A tryptophan on a helix of the target, the probable 3-mercaptopyruvate sulfurtransferase (tum1) of Schizosaccharomyces pombe, marked a site that also included several leucines and a glutamate-rich loop. An 81-residue minibinder was varied against this surface, and each variant was compared with the reference, the best design up to that point. All structures and outcomes were computed predictions rather than measurements.

Target sequence: MFSVGKKISFILPIKGVLQKLKDNAQKTVLLDATWYLPTDTKNGKKEYLESRLPGAQYFDIDEAKDHKNPLPHMLPPADEFASYVGKLGIDRNTNVIIYDRKGFFSSPRVFWTFKVFGHEHVFLFPNAFNAWKTEGLELETGEPRTPKPVVYEGAKLNKDLVASFDDIVKVIESPDAAGVHIVDARAHERFLGNVPESRPGLASGHIPTSINIPFTETTAAGITAPKPEEDLEKVFSSHGLTDKSVPIITSCGSGVTASVLFAALKECGFKDVRVYDESWSGYGKRANEDSSLLATGP

Starting binder sequence: DLTEVYKYIIMAYWLFELAREYLEEGKYDRALQLVNLALKYAHRAHELSKKYGHTDLAEEAKRMIEEIEKLRQEIEDAMQS

Predicted complex (target, then binder):
């Protein structure tokens, strides 16, 4: 599509964000996707209601989900996704710029969700609040606006971006024939099986054949921003991920940090990347009931 | 310098449009907050444009100030009704 060596990133610095806000041909919506682990004392929606980037809407990962599935954060049905984002004033042609207060943590999950339903005009803004402050720009406070609802047409789940449990089983049953890398974004000790999972009923360990790249290896200054592309390529190549055409499935605890790896891999030009949406929350229960699904150690 | 001027012009326009949306919703306090911030940024753009000698941008910023002041008056009139 583009000339050799040219690349257009979906990860925007503040100047790129301002350029999108200037675009009169397409509406732009800023999304606050701040989300915290259930054990955290902070609440993303509460923080959004107190302050936000001017005009930002809140995308609630725990509301925009499959409510009929007991697993956390499972993708909603396509029509429910369409209804949810339409209430935020987002239609198919809207530029969506997603940030989270931690920097680069939960916003990639929302980015992936939009990509899954075929929304191509979607971007990430890491380190948003620090960048905003550095540029001398003020936050909006007080009661947020209620956007005028629009109809979102054409939401359809793209199976090329989502892996199912059956997809995982096919890989582990025939690893050489499948030719797929399963990459686990969880902390190393959870991957090894050296610590219990916080949720009851989940096995300790990992998916057989999977490799561990804790998501923080792809971020800078803690989890504030992704590493530069050159450093990301070094991270992935050190784990044997050099062929950009080889299929990759990312996994984690519940699909949030697996999406951080998804974004980092796509930034590096990996062509075929899927997120295993159930992640360990679903797989770990099955592995606890069937030890043939479980590996431990390196 | 020129990047800094454009930053304030972009933000003034963005906030101006948000203020109009709040006005249409009848949320006058929020509309006033945003239109005042838009005006602040438009004035910064005007001042910097003059300082850096960008005559065309200074004229654009001045026109923005006039439009933003008109919207502020509409909001204030609505608050009195």
């Amino acid at each position: 599509m583009f000339s050799v060596g040219k690349k257009i990133s979906f990860i925007l610095p503040i100047k790129g964000v301002l350029q999108k806000l200037k675009d009169n041909a397409q509406k732009t919506v800023l999304l606050d996707a701040t989300w915290y682990l259930p054990t955290d004392t902070k609440n993303g929606k509460k923080e959004y209601l107190e302050s936000r980037l001017p005009g930002a809407q809140y995308f609630d990962i725990d509301e925009a989900k499959d409510h009929k599935n007991p697993l956390p954060h499972m993708l909603p049905p396509a029509d429910e996704f369409a209804s949810y984002v339409g209430k935020l004033g987002i239609d198919r042609n809207t530029n969506v710029i997603i940030y989270d207060r931690k920097g680069f943590f939960s916003s990639p999950r929302v980015f992936w969700t939009f990509k899954v339903f075929g929304h191509e005009h979607v971007f990430l803004f890491p380190n948003a609040f620090n960048a905003w402050k550095t540029e001398g720009l003020e936050l909006e406070t007080g009661e947020p606006r209620t956007p005028k609802p629009v109809v979102y047409e054409g939401a359809k789940l793209n199976k090329d971006l989502v892996a199912s449990f059956d997809d995982i089983v096919k890989v582990i049953e025939s690893p050489d024939a499948a030719g797929v890398h399963i990459v686990d974004a969880r902390a190393h000790e959870r991957f090894l099986g050296n610590v219990p999972e916080s949720r009851p009923g989940l096995a300790s360990g990992h998916i057989p054949t999977s490799i561990n790249i804790p998501f923080t290896e792809t971020t800078a200054a803690g989890i504030t921003a992704p590493k530069p592309e050159e450093d990301l390529e070094k991270v992935f190549s050190s784990h044997g991920l050099t062929d950009k055409s080889v299929p990759i499935i990312t996994s984690c605890g519940s699909g949030v940090t697996a999406s951080v790896l998804f974004a980092a891999l796509k930034e590096c030009g990996f062509k075929d990347v899927r997120v295993y949406d159930e992640s360990w929350s679903g797989y770990g229960k099955r592995a606890n009931e069937d030890s043939s699904l479980l590996a431990t150690g390196p | 310098d020129l990047t800094e001027v454009y930053k304030y012009i972009i933000m003034a326009y963005w906030l101006f449009e948000l203020a109009r949306e709040y006005l249409e919703e009848g949320k006058y306090d929020r509309a006033l907050q945003l239109v005042n911030l838009a005006l602040k940024y438009a004035h910064r753009a005007h001042e910097l444009s003059k300082k850096y000698g960008h005559t065309d941008l200074a004229e654009e910023a001045k026109r923005m100030i006039e439009e933003i002041e008109k919207l502020r008056q509409e909001i204030e009139d609505a608050m009195q009704s």

## Variant 1: M11Y

The M11Y mutant looked about equal to the starting design in predicted binding and was not kept. On binder helix 1, M11 had rested against target L18, W132 and L137. The tyrosine variant could not be placed reliably, so contacts did not explain the tie.

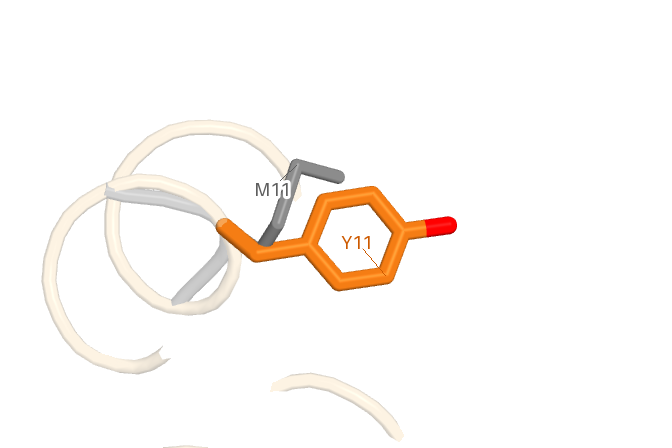
M11Y, with the old binder overlaid on the new pose, the old side chain gray and the new orange; target residues, otherwise blue, are too distant to appear. Dashes in these pictures mark polar contacts in a single prediction; the text counts only contacts that most of the models share.

## Variant 2: Y6E/Y41W

With Y6E/Y41W, predicted affinity fell below that of the reference, which was retained. Binder Y6, on helix 1, had no persistent contact, whereas Y41, on helix 2, lay against target L137 and hydrogen-bonded to the backbone of target E138. Losing that bond may have mattered, but the binding mode was uncertain and the mutations were not separated.

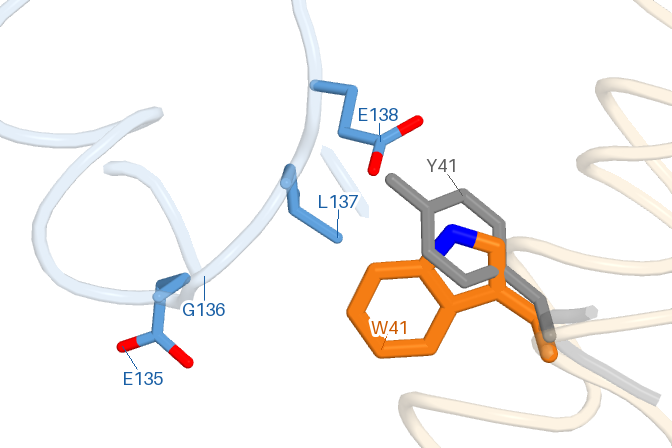
Y41W with target E135, G136, L137 and E138.

## Variant 3: Y6W

The binder with Y6W roughly matched the reference in modelled binding. The larger ring reached target K22, which tyrosine had not steadily touched, but this brought no evident benefit and the mutation was dropped.

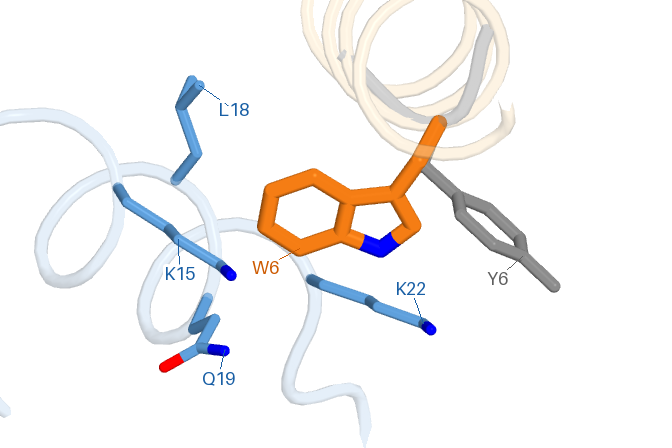
Y6W with target K15, L18, Q19 and K22.

## Variant 4: K27Q

When K27Q was made, binding was predicted to be far better, and the variant became the reference. In the loop after binder helix 1, K27 had formed a salt bridge with target E143 and a hydrogen bond with target T146. The neutral glutamine instead lay against target R145 and bonded to the T146 backbone.

Elsewhere, binder W14 traded its backbone hydrogen bond to target P54 and its contact with target T28 for packing against target L30 and P54. The gain may thus have reflected a wider adjustment of the interface.

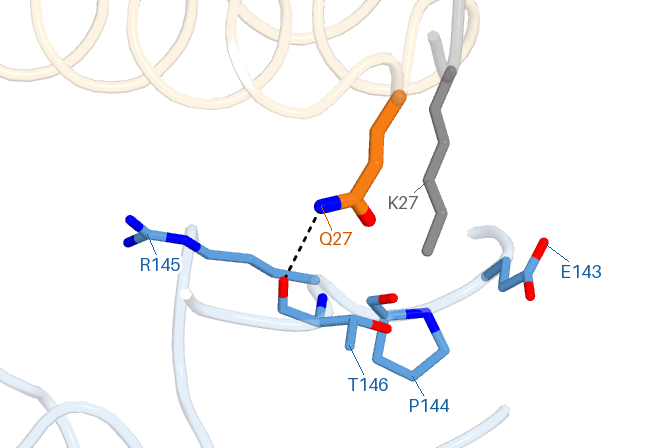
K27Q with target E143, P144, R145 and T146.

## Variant 5: Y6E/K7M/Q27K

Introducing Y6E/K7M/Q27K left predicted affinity essentially unchanged, and the reference stood. On helix 1, K7 had made a salt bridge and a backbone hydrogen bond with target E135. Methionine lost both, but kept the packing against target L18 and E135 and added L137. Binder K27 regained its bridge to target E143, while E6 found no partner. Gains and losses may have cancelled.

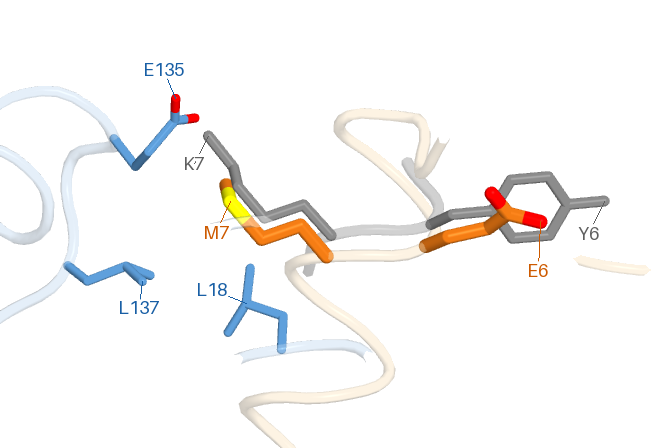
K7M and Y6E with target L18, E135 and L137.

## Variant 6: Y6E/Q27K/L37F

The model indicated that Y6E/Q27K/L37F greatly weakened the interface, and the set was discarded. L37, on binder helix 2, had contacted target E138; the variant had no dependable placement. Because the other two mutations were tolerated in variant 5, the bulkier phenylalanine was a plausible cause, though it was never tested alone.

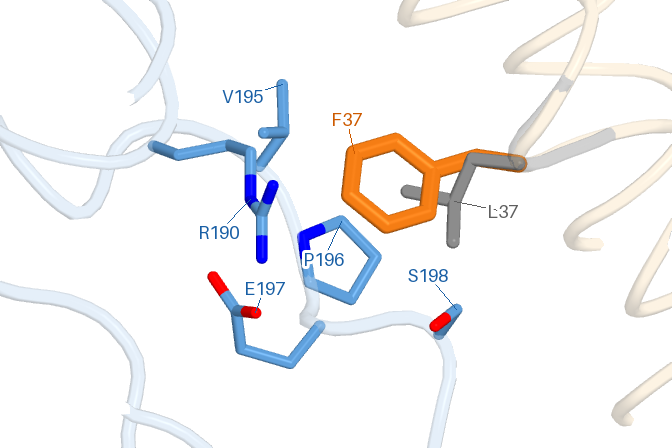
L37F, with the old binder overlaid on the new pose, near target R190, V195, P196, E197 and S198.

## Variant 7: E25Q/K40T

The E25Q/K40T mutant looked like a step backward in predicted binding and was not adopted. Binder E25 (helix 1) and K40 (helix 2) had formed salt bridges with target R145 and E138, respectively. With both charges removed, the binder sat differently: Q25 grazed target E217, and T40 made no lasting contact. One or both ion pairs may have helped orient the helices.

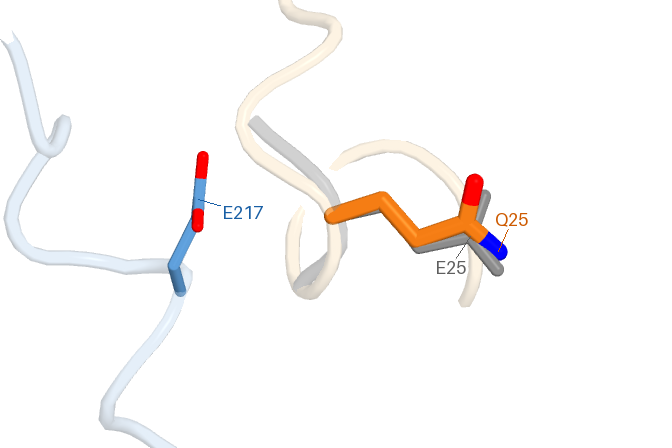
E25Q, with the old binder overlaid on the new pose, near target E217.

## Variant 8: Y6E/M11L/Q27K

With Y6E/M11L/Q27K, computed affinity dropped far below that of the reference, which remained in place. Binder M11 had contacted target L18, W132 and L137, and no reliable complex emerged for the variant. Branched leucine may have suited this hydrophobic patch less well than the longer, flexible methionine, although its effect was not isolated.

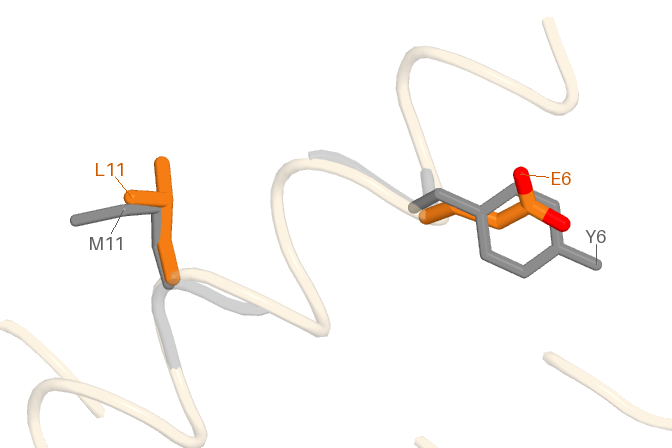
M11L and Y6E, with the old binder overlaid on the new pose and no target residue near enough to draw.

## Variant 9: Y6E/L15F/Q27K

The binder with Y6E/L15F/Q27K was predicted to bind slightly better than the reference, and all three mutations were carried forward. On helix 1, F15 met target P54 as leucine had, while E6 remained unengaged. K27 exchanged the glutamine's contacts for a salt bridge with target E143 and a hydrogen bond to the backbone of target P144. No single mutation could be credited, but glutamine at position 27 was evidently dispensable here.

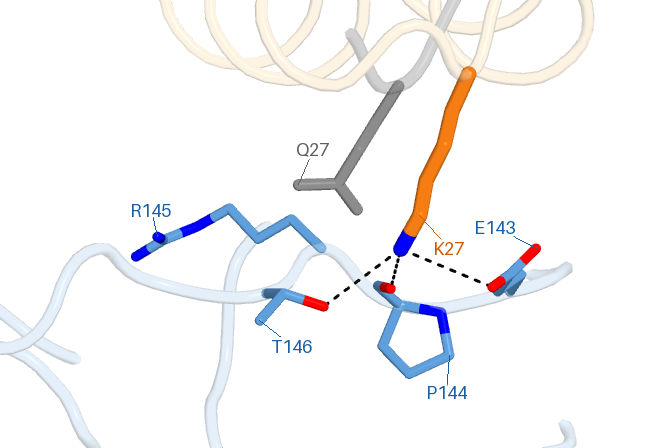
Q27K with target E143, P144, R145 and T146.

## Variant 10: M11Y/F15L

When M11Y/F15L was made, binding was expected to be far poorer, and the reference was kept. Y11 preserved methionine's contacts with target W132 and L137, reached target P54 and hydrogen-bonded to the backbone of target E138. Binder L15 still met P54. However, binder K7 lost target L137, and binder W14 lost target T28. The tyrosine may have disturbed neighbouring packing, but it had been neutral in variant 1, and the contacts did not explain so large a decline.

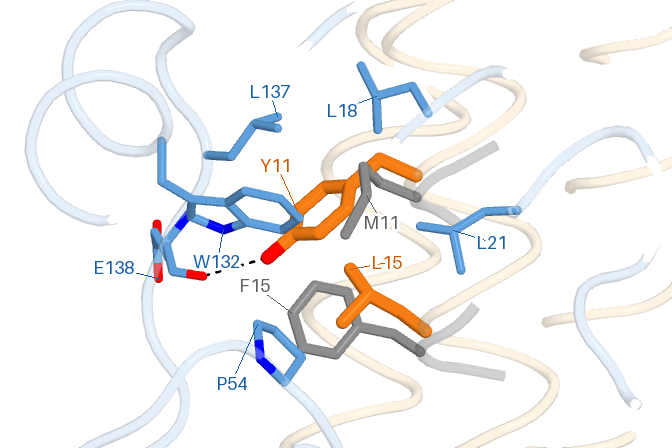
M11Y and F15L with target L18, L21, P54, W132, L137 and E138.

## Variant 11: K7W/R30G

Introducing K7W/R30G sharply decreased predicted affinity, and neither mutation was retained. K7 had paired with target E135 and lain against target L18 and L137. R30, on binder helix 2, had formed a salt bridge with target E140, touched target G142 and bonded to the backbones of target T141 and E143. The variant's placement was unresolved. Glycine cannot supply those side-chain contacts and tends to destabilize helices, while tryptophan may have been too bulky where methionine was tolerated.

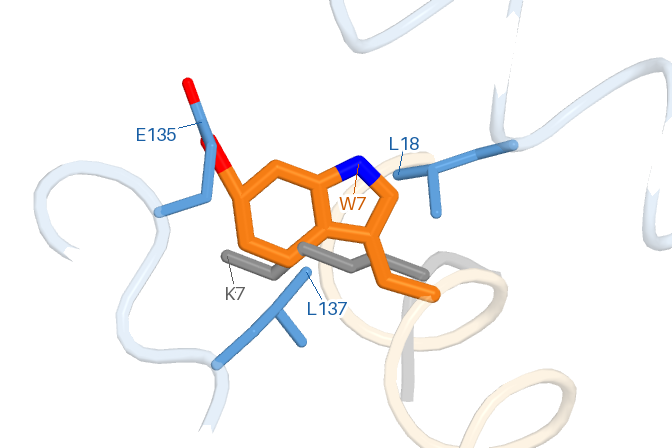
K7W with target L18, E135 and L137.

## Variant 12: Y13L/F15L

In the model, Y13L/F15L strengthened the interface, and this variant became the reference. On helix 1, Y13 had lacked a stable contact, and L13 only brushed target N24. Position 15 stayed against target P54. Elsewhere, binder M11 regained target L18 and binder L37 met target E138, suggesting a subtle reseating that could not be assigned to either mutation.

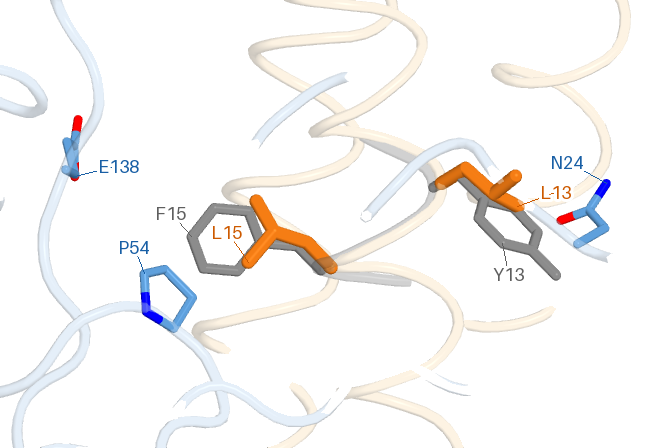
F15L and Y13L with target N24, P54 and E138.

## Variant 13: M64L

The M64L mutant looked equivalent to the reference in predicted binding and was not carried forward. Neither side chain at this helix 3 position engaged the target, and small contact shifts elsewhere had no clear net effect.

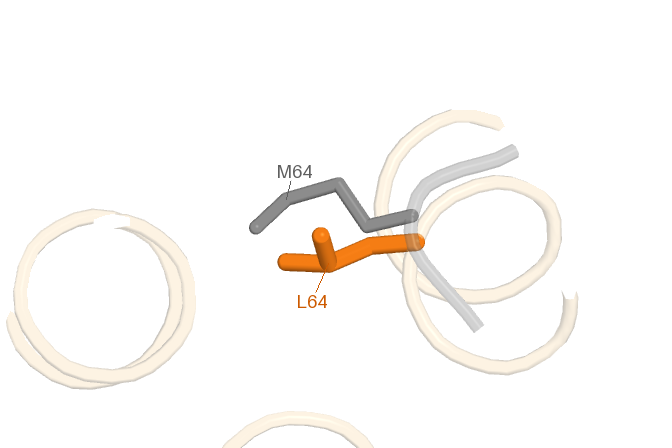
M64L, with no target residue near enough to draw.

## Variant 14: L13Y/E17D

With L13Y/E17D, predicted affinity probably decreased, and the reference was unchanged. Binder position 13 lost its marginal contact with target N24, and neither acid at position 17, also on helix 1, held a contact. The interface offered little explanation, though aspartate's lower helix propensity might have contributed.

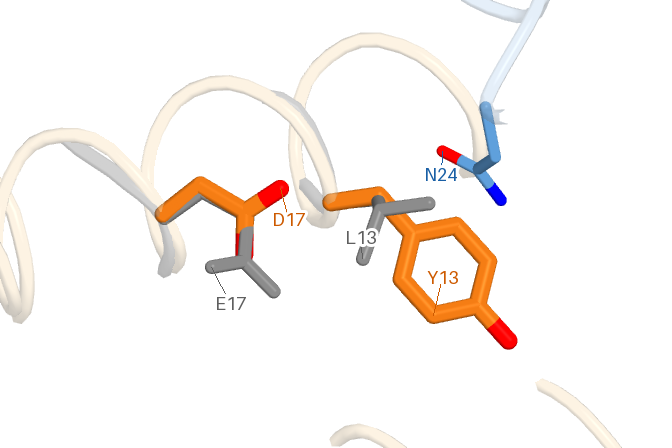
L13Y and E17D with target N24.

## Final design and interface preferences

Variant 12 was the best design overall, with far better predicted binding than the start and a confidently modelled interface. Because positions 15 and 27 had reverted, its net mutations were Y6E/Y13L. Neither residue made substantial contact, so their direct interactions did not explain the gain.

Final binder sequence: DLTEVEKYIIMALWLFELAREYLEEGKYDRALQLVNLALKYAHRAHELSKKYGHTDLAEEAKRMIEEIEKLRQEIEDAMQS

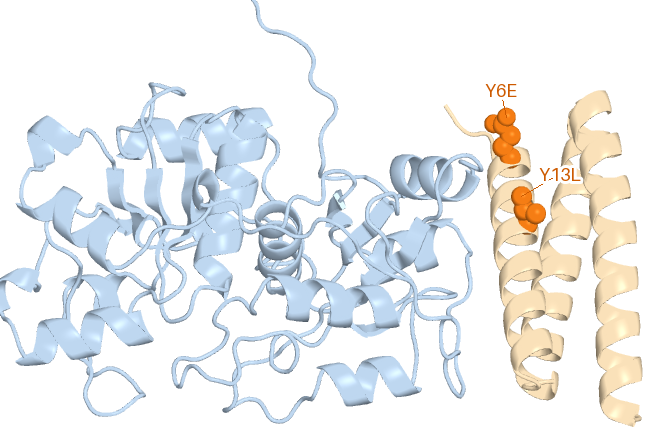
The final complex, with the target pale blue, the binder pale orange and side chains differing from the start as orange spheres.

The predictions favored a hydrophobic face on helix 1, with binder I10, M11, W14, L15 and L18 covering target L18, L21, P54, W132 and L137. Every reference kept methionine at position 11, whereas leucine or phenylalanine could serve at 15. Position 7 accepted a long, flexible side chain, with lysine also pairing with target E135.

Along the target loop, the favored designs combined complementary charges with hydrogen bonds: binder E21 and E25 near target R145, K40 and Y41 at target E138, Y22 at target E140, and R30 beside target G142. Either lysine or glutamine could serve at binder position 27, depending on context.

The predictions disfavored combinations that enlarged binder L37 or Y41, neutralized E25 and K40, replaced M11, or joined K7W with R30G. These cautions came from multiple mutants and did not establish the cost of any single substitution.